A phenylalanine on an exposed β-strand lay at the middle of the binding site on the TY-Chap central domain-containing protein from Cyanobacteriota, the target in this ranked series of variants of a 94-residue minibinder. All structures and changes in binding were predicted by computer, and none was measured in an experiment.

Target: MQFQTSAQEACYHKVALWMQELFGKFPCARQDIPGLGLFMGSALVEVLILPWGEEDSVINTRAYVVTEAELTADLMRFLLEQNSNMIFGAFGIDGKGDILFEHSIVGSTCDKKELESSVNAVLEVSDEYDDQLVERWGGKRALDRICGNSN

Starting binder: SSEAERLRARVPQLIARARELVERLPPNVVVRIDFRENPERGTFELDFGFVLEDRGRVTDFAVAFAVDLDSPEELREMVRFLESLVTFFRRFVQ

Here is the predicted structure of the unmutated complex.
């Protein structure tokens, strides 16, 4: 694994230690980029350590929730309304139109409680919403996309 | 303790179940499960790898750890991890 900056490297090691303390044996390491993954129940949550200039980093926690949904105005309005009720994080849409939930915190200044809160928010929301969104607006849960999305 | 004994029996069962599910994963998901009982160290040892390819993106995770066969706490942690993997993989195959 290679780091782009020393700040990113320092943050990665701090986060990896905290994730082990918080989640025990569950955190898996990304092998290609600085990040960790959690396979918790039906969710795959990623914690990515991104460079932010030369002196800092961003800890971006994310989970894909739904793929292949039709992005109607009603669905997008619903997601925006749900975002106003979130303590941490927000729904978004990536460049492929897939729905994700993500939250970012500053690497240099966070503590373990802030990391824990960020990761739990993403875990809880991604698990709570995947079935509901598919039932109401179609598409596939993120796990079902992996299984059936060979095209 | 009897809890440790029950958990020690459960770990290989979950490993076998996970391996069965892995054989049915789609070709864009590759999983490695290297599990070993190590009586000299008194541990279960796991080396787990997960590679997902999705529309040109590759996600590559790995973890390796050992748990003390006499520690109910460590055995519970391993069981929870394996149960999470089984739950996760089951959604892939059906």
């Amino acid at each position: 694994m290679q780091f782009q900056t020393s700040a990113q490297e320092a943050c990665y090691h701090k986060v990896a230690l905290w994730m082990q303390e918080l989640f025990g044996k569950f955190p898996c390491a990304r092998q290609d980029i600085p990040g960790l993954g959690l396979f918790m129940g039906s969710a795959l949550v990623e914690v990515l350590i991104l460079p932010w200039g030369e002196e800092d980093s961003v800890i971006n926690t994310r989970a894909y929730v739904v793929t292949e949904a039709e992005l109607t105005a009603d669905l997008m309005r619903f997601l925006l309304e749900q975002n106003s009720n979130m303590i941490f994080g927000a729904f978004g849409i990536d460049g492929k139109g897939d729905i994700l939930f993500e939250h970012s915190i500053v690497g240099s200044t966070c503590d373990k409680k802030e990391l824990e809160s960020s990761v739990n928010a993403v875990l809880e929301v991604s698990d709570e919403y995947d079935d509901q969104l598919v039932e109401r607006w179609g598409g596939k849960r993120a796990l079902d996309r992996i299984c059936g999305n060979s095209n | 303790s009897s809890e440790a004994e029950r958990l020690r029996a459960r770990v290989p069962q979950l490993i076998a179940r996970a391996r069965e599910l892995v054989e049915r994963l789609p070709p864009n998901v590759v999983v490695r499960i290297d599990f070993r009982e190590n009586p000299e160290r008194g541990t279960f040892e796991l080396d787990f790898g997960f590679v997902l390819e999705d529309r040109g993106r590759v996600t590559d995770f790995a973890v390796a750890f050992a748990v003390d066969l006499d520690s109910p706490e460590e055995l519970r942690e391993m069981v929870r991890f394996l149960e999470s993997l089984v739950t996760f993989f089951r959604r892939f195959v059906q």

That phenylalanine, target F39, was surrounded by binder F50 from the second strand, F61 from the third, and L85 and F88 from the second helix. The binder's third strand paired with the target backbone at A29 and Q31. On one flank, binder R55 and R57 formed salt bridges with target D98 and D94; on the other, the binder met the target loop bearing K25 and F26. Each round altered the current lead, the best design up to that point.

The first round, F50Y+D54P+F65I, was predicted to stabilize the complex and supplied the new lead. Y50 kept its contact with target F39 and also reached L44. I65, on the third strand, touched target F26 as well as K25, while proline at second-strand position 54 gave up a salt bridge to target R145. Broader nonpolar contact may have outweighed that loss, though this round alone could not apportion credit.

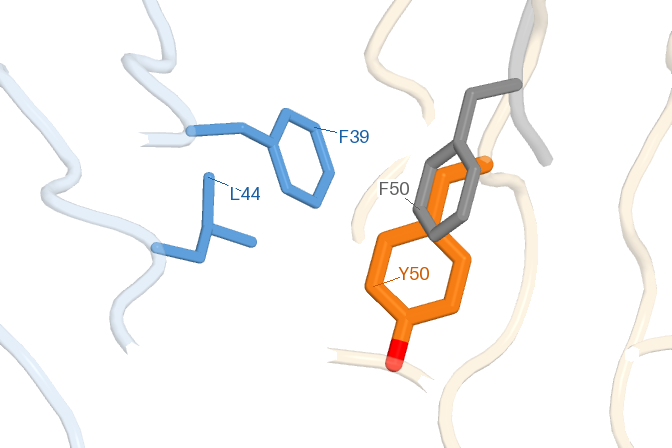
F50Y beside target F39 and L44, with the old side chain in gray, the new one in orange and target residues in blue. Dashes in these pictures mark polar contacts in a single prediction; the description keeps to bonds found in a majority of the models.

R55P+E74N+S84A came next and was predicted to destabilize the complex severely. Loop residue 55 lost its salt bridge to target D98. In the second helix, residue 74 lost its bridge to target K25, and residue 84 its hydrogen bond to the target G41 backbone. The binder adopted a different pose, plausibly because these polar anchors had helped to orient it.

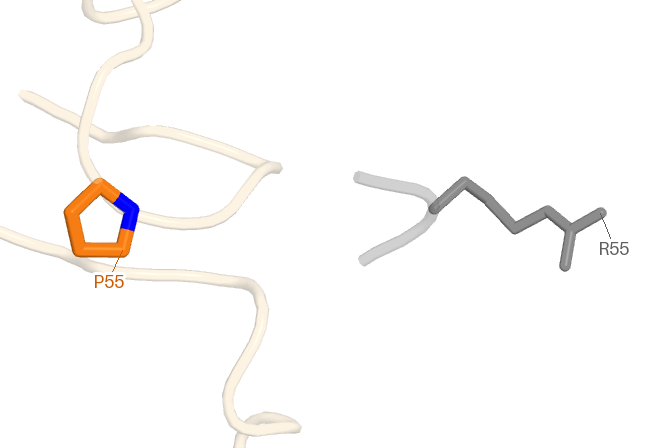
R55P, with the old binder laid onto the new pose.

In round three, R55E+V63I+F88Y was predicted to destabilize the complex. I63 on the third strand added target F26, and Y88 gained target L143 and a hydrogen bond to the D144 backbone. However, E55 had no steady partner, and binder R57 lost its bridges to target D94 and D98. A carboxylate probably suited this acidic patch poorly.

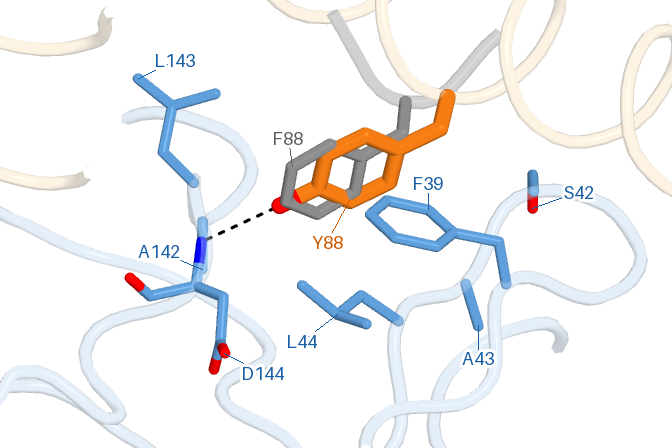
F88Y with target F39, L44, L143 and D144.

A large predicted destabilization followed F61L+E74D+F81N. L61 no longer reached target L36 or E46, and the shorter D74 lost the bridge to target K25. In the same helix, F81 had covered target F26, C28 and F39, whereas N81 retained only F26. The pose shifted. A polar amide on that nonpolar surface was a plausible liability, although it was not tested alone.

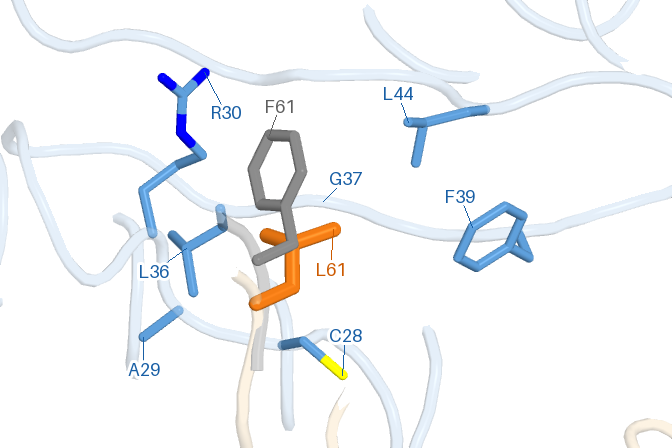
F61L among target C28, R30, L36, G37, F39 and L44.

Round five, Y50F+D60P+F88I, was computed to leave the complex less stable. F50 lost target L44, and I88 exchanged target A43 and L44 for S42 and L143, both staying on F39. P60 preserved the backbone hydrogen bond with target Q31, but binder V58 and T59 lost theirs to target R30. Poorer coverage of L44 or looser strand pairing could have contributed.

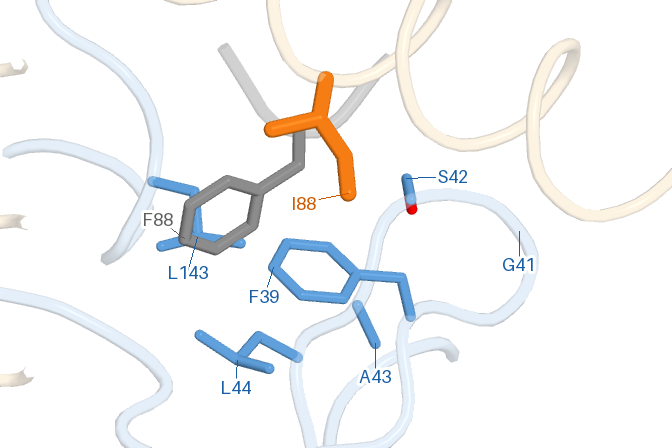
F88I near target F39, S42, A43, L44 and L143.

With L46M+R55A+F92Y, the complex was predicted to be greatly destabilized. M46 on the second strand settled against target F26, and Y92 in the second helix hydrogen-bonded to the backbone of target R141 and A142. Yet the pose moved, A55 made no lasting contact, and binder R57 again lost its salt bridges. The gains apparently could not compensate for releasing the acidic patch.

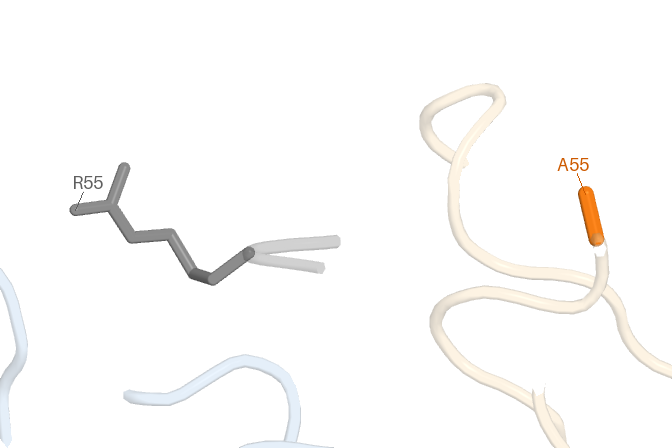
R55A, with the earlier binder superimposed on the new pose.

The single change L85M was predicted to destabilize the complex sharply. Methionine still lay against target F39, but the binder shifted, Y50 lost target L44, and the backbone bonds to target R30 disappeared. Branched leucine may have set a spacing between helix and target that the longer, more flexible chain did not reproduce.

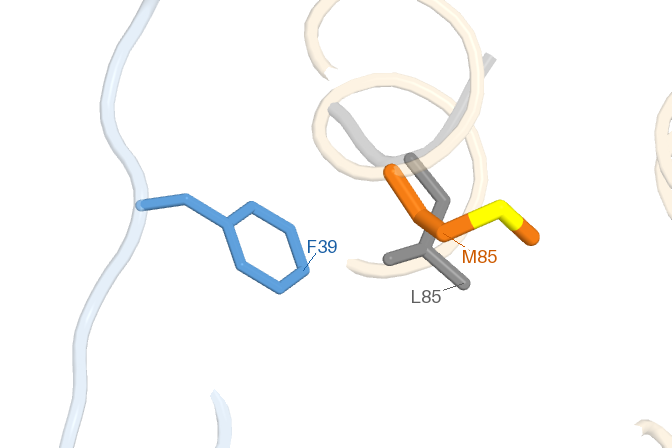
L85M beside target F39, with the old binder overlaid on the new pose.

Round eight tested Y50H, which brought a large predicted loss of stability. Histidine kept target F39 but not L44, and binder F48 also lost touch with F39. The smaller, more polar ring seemed a poor cover for this hydrophobic pair.

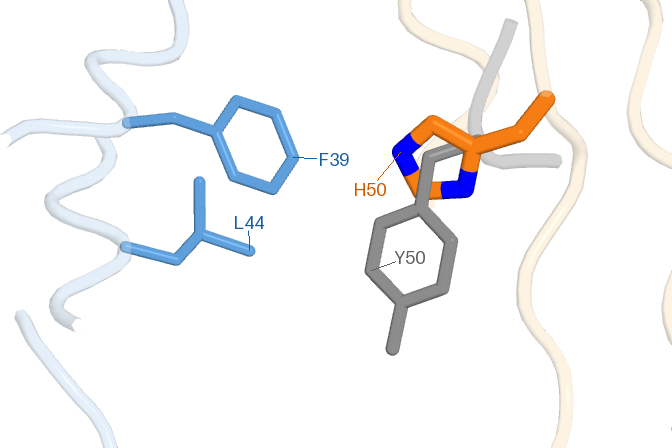
Y50H with target F39 and L44.

Y50F on its own was also predicted to destabilize the complex strongly. Removing only the hydroxyl cost the contact with target L44 while leaving that with F39. Together with the histidine result, this suggested that the position needed tyrosine's full reach, and that an aromatic ring was insufficient. The same change had done less damage in round five, so its cost appeared to depend on its companions.

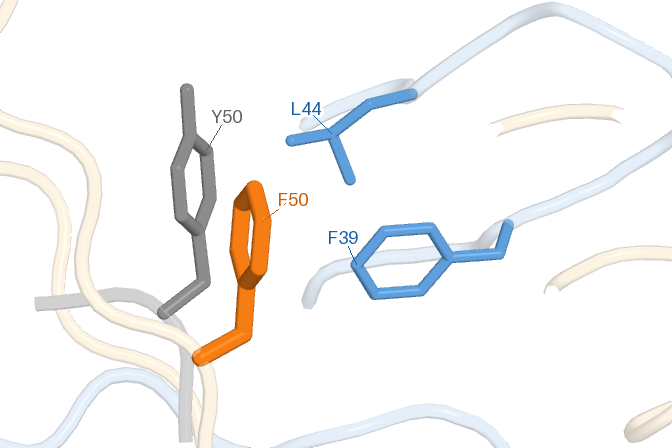
Y50F with target F39 and L44.

In round ten, I65M was predicted to destabilize the complex severely. Isoleucine had rested against target K25 and F26, but with methionine the binder could not be placed reliably. A longer chain may have fitted badly beside this loop, though there were no trustworthy new contacts to confirm it.

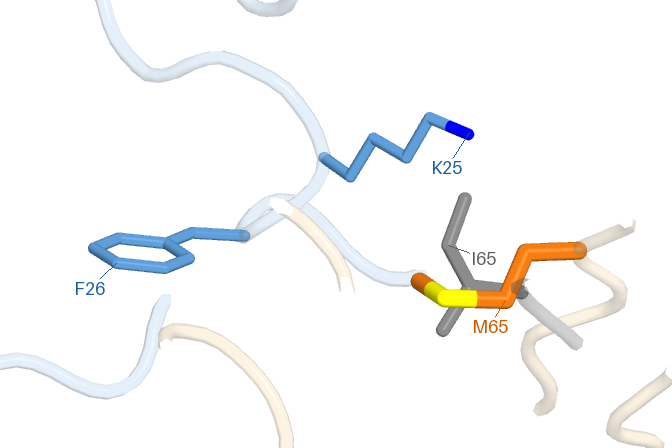
I65M with target K25 and F26.

A62H+R80M+R91Q lowered the predicted stability of the complex. H62 retained the strand's backbone bond to target A29 and its contact with Q31, and helix position 80 had no steady partner before or after. Farther along that helix, R91 had hydrogen-bonded to the backbone of target S42 and V65, whereas Q91 only leaned on target A142. Losing those bonds, along with one from binder E77 to target K25, may have outweighed relief from the like charge of target R141.

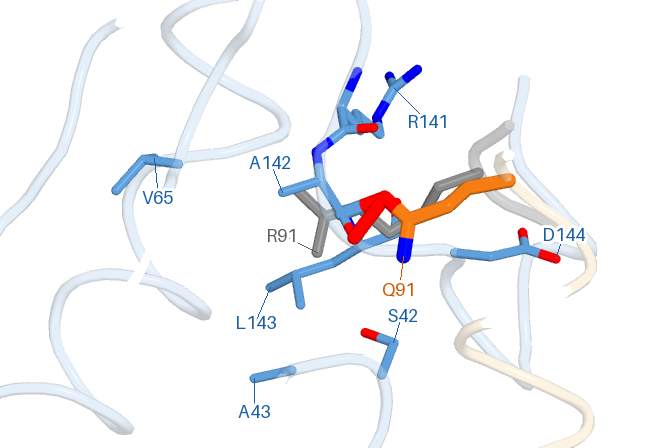
R91Q near target S42, V65, R141 and A142.

For A62G+V67I+F92M, the prediction was a large destabilization. G62 kept its backbone bond but had no side chain to rest on target Q31. I67, on the same strand, stayed against target F26, and M92 gained target L143, while binder R91 lost its bonds to the target backbone. Glycine's flexibility may have weakened the paired strand, but its effect was not isolated.

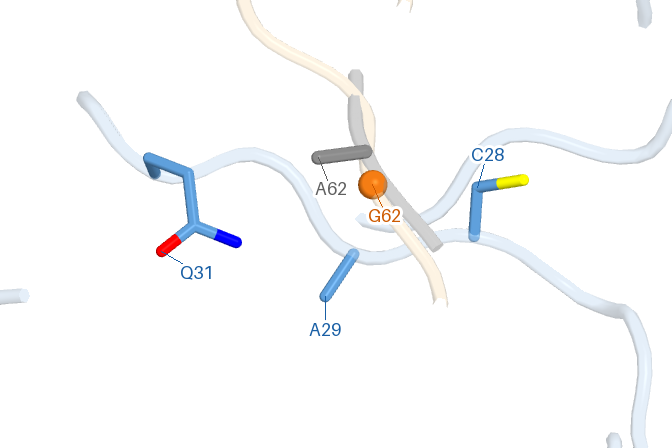
A62G beside target C28, A29 and Q31.

Round thirteen combined R55E+A62S+F88Y and was predicted to destabilize the complex greatly. S62 formed a hydrogen bond to target Q31, and Y88 added target L143. As in round three, E55 was left unpaired and binder R57 lost target D94 and D98, again suggesting that new contacts elsewhere could not offset a charge reversal there.

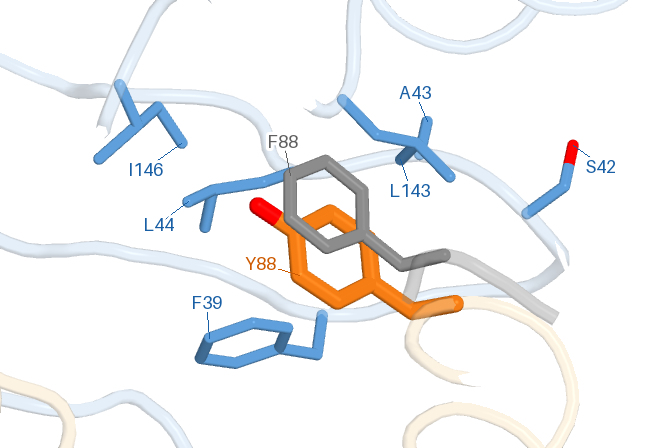
F88Y among target F39, A43, L44 and L143.

R55F+I65W+R91M produced a steep fall in predicted stability. No dependable arrangement of the two proteins emerged, so new contacts could not be read. The changes removed the charge that had paired with target D98 and the group that had bonded to target S42 and V65, and put a bulky ring at the position facing target K25 and F26. Any of these could have contributed.

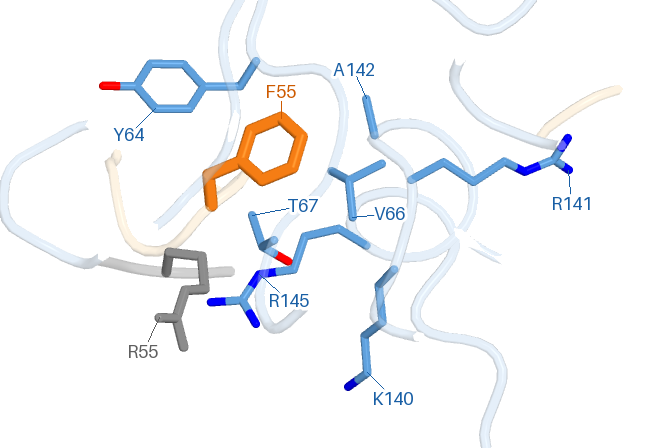
R55F with target Y64, T67, R141 and R145.

In round fifteen, I65A was predicted to stabilize the complex, and this variant became the current lead. Alanine kept target F26 and gave up K25. Meanwhile binder A66 gained a backbone hydrogen bond to target K25, binder V63 reached target F26, and binder R91 met target D130. A small side chain probably let the strand lie closer to the loop, a reading consistent with the methionine and tryptophan variants.

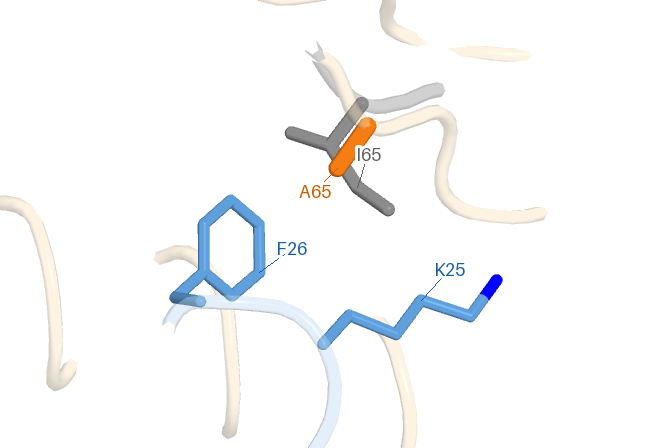
I65A with target K25 and F26.

Applied to that lead, P54D+F61L+F88I was predicted to stabilize the complex further and was retained. L61 traded target L36 and E46 for F39, and I88 kept target F39 while exchanging L44 for S42. The restored D54 lay near the like charge of target D98, although binder R55 still bridged to that residue. These contacts did not clearly explain the gain. F61L and F88I had each appeared in a losing combination, showing why a group's outcome could not be assigned to each member.

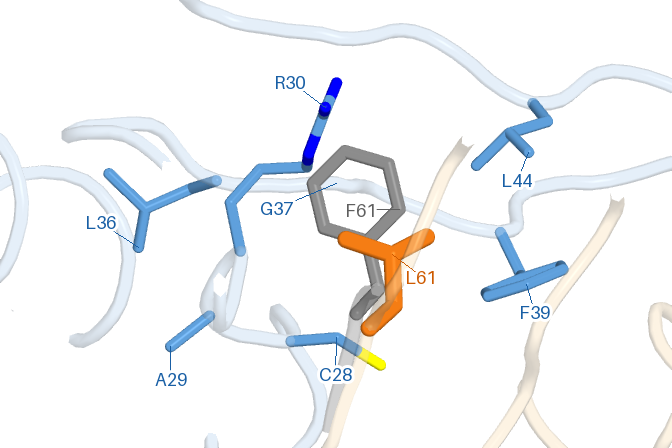
F61L with target C28, R30, L36, G37, F39 and L44.

This variant was the best of the series. It differed from the start by F50Y+F61L+F65A+F88I and was predicted to form a far more stable complex, with a confidently modelled interface.

Final binder: SSEAERLRARVPQLIARARELVERLPPNVVVRIDFRENPERGTFELDFGYVLEDRGRVTDLAVAAAVDLDSPEELREMVRFLESLVTIFRRFVQ

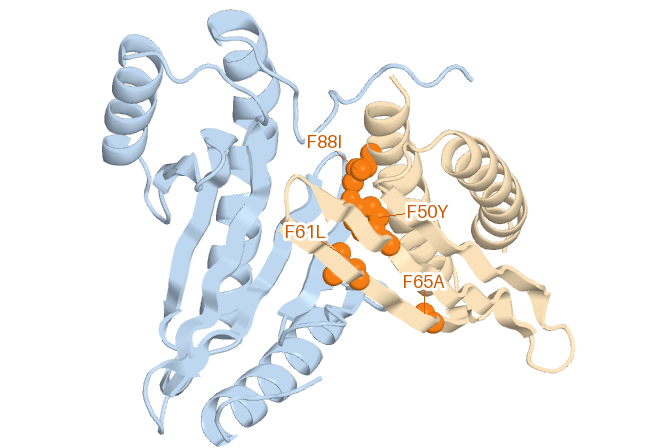
The whole final complex, with the target in pale blue, the binder in pale orange and side chains that differ from the start as orange spheres.

The predictions favored a closely fitted hydrophobic cluster around target F39 and L44. Single changes supported tyrosine over phenylalanine or histidine at binder position 50, and leucine over methionine at 85. Binder F81, L61 and I88 completed the cluster, though their support came only from combinations. Along the paired strand, the favored binder kept its backbone bonds to target A29, R30 and Q31, with alanine at 62 and, on firmer evidence, alanine at 65 beside target F26.

Around this core, the predictions favored binder R55 and R57 facing target D98 and D94, binder E74 opposite target K25, and binder S84 and R91 near the target's G41 and S42 loop. The features to avoid were long or bulky side chains at binder position 65 and, judging from combined changes, replacement of arginine at 55, a small polar residue at 81, and glycine or proline within the paired strand. Extra contacts at the rim did not rescue predicted stability when these anchors were lost.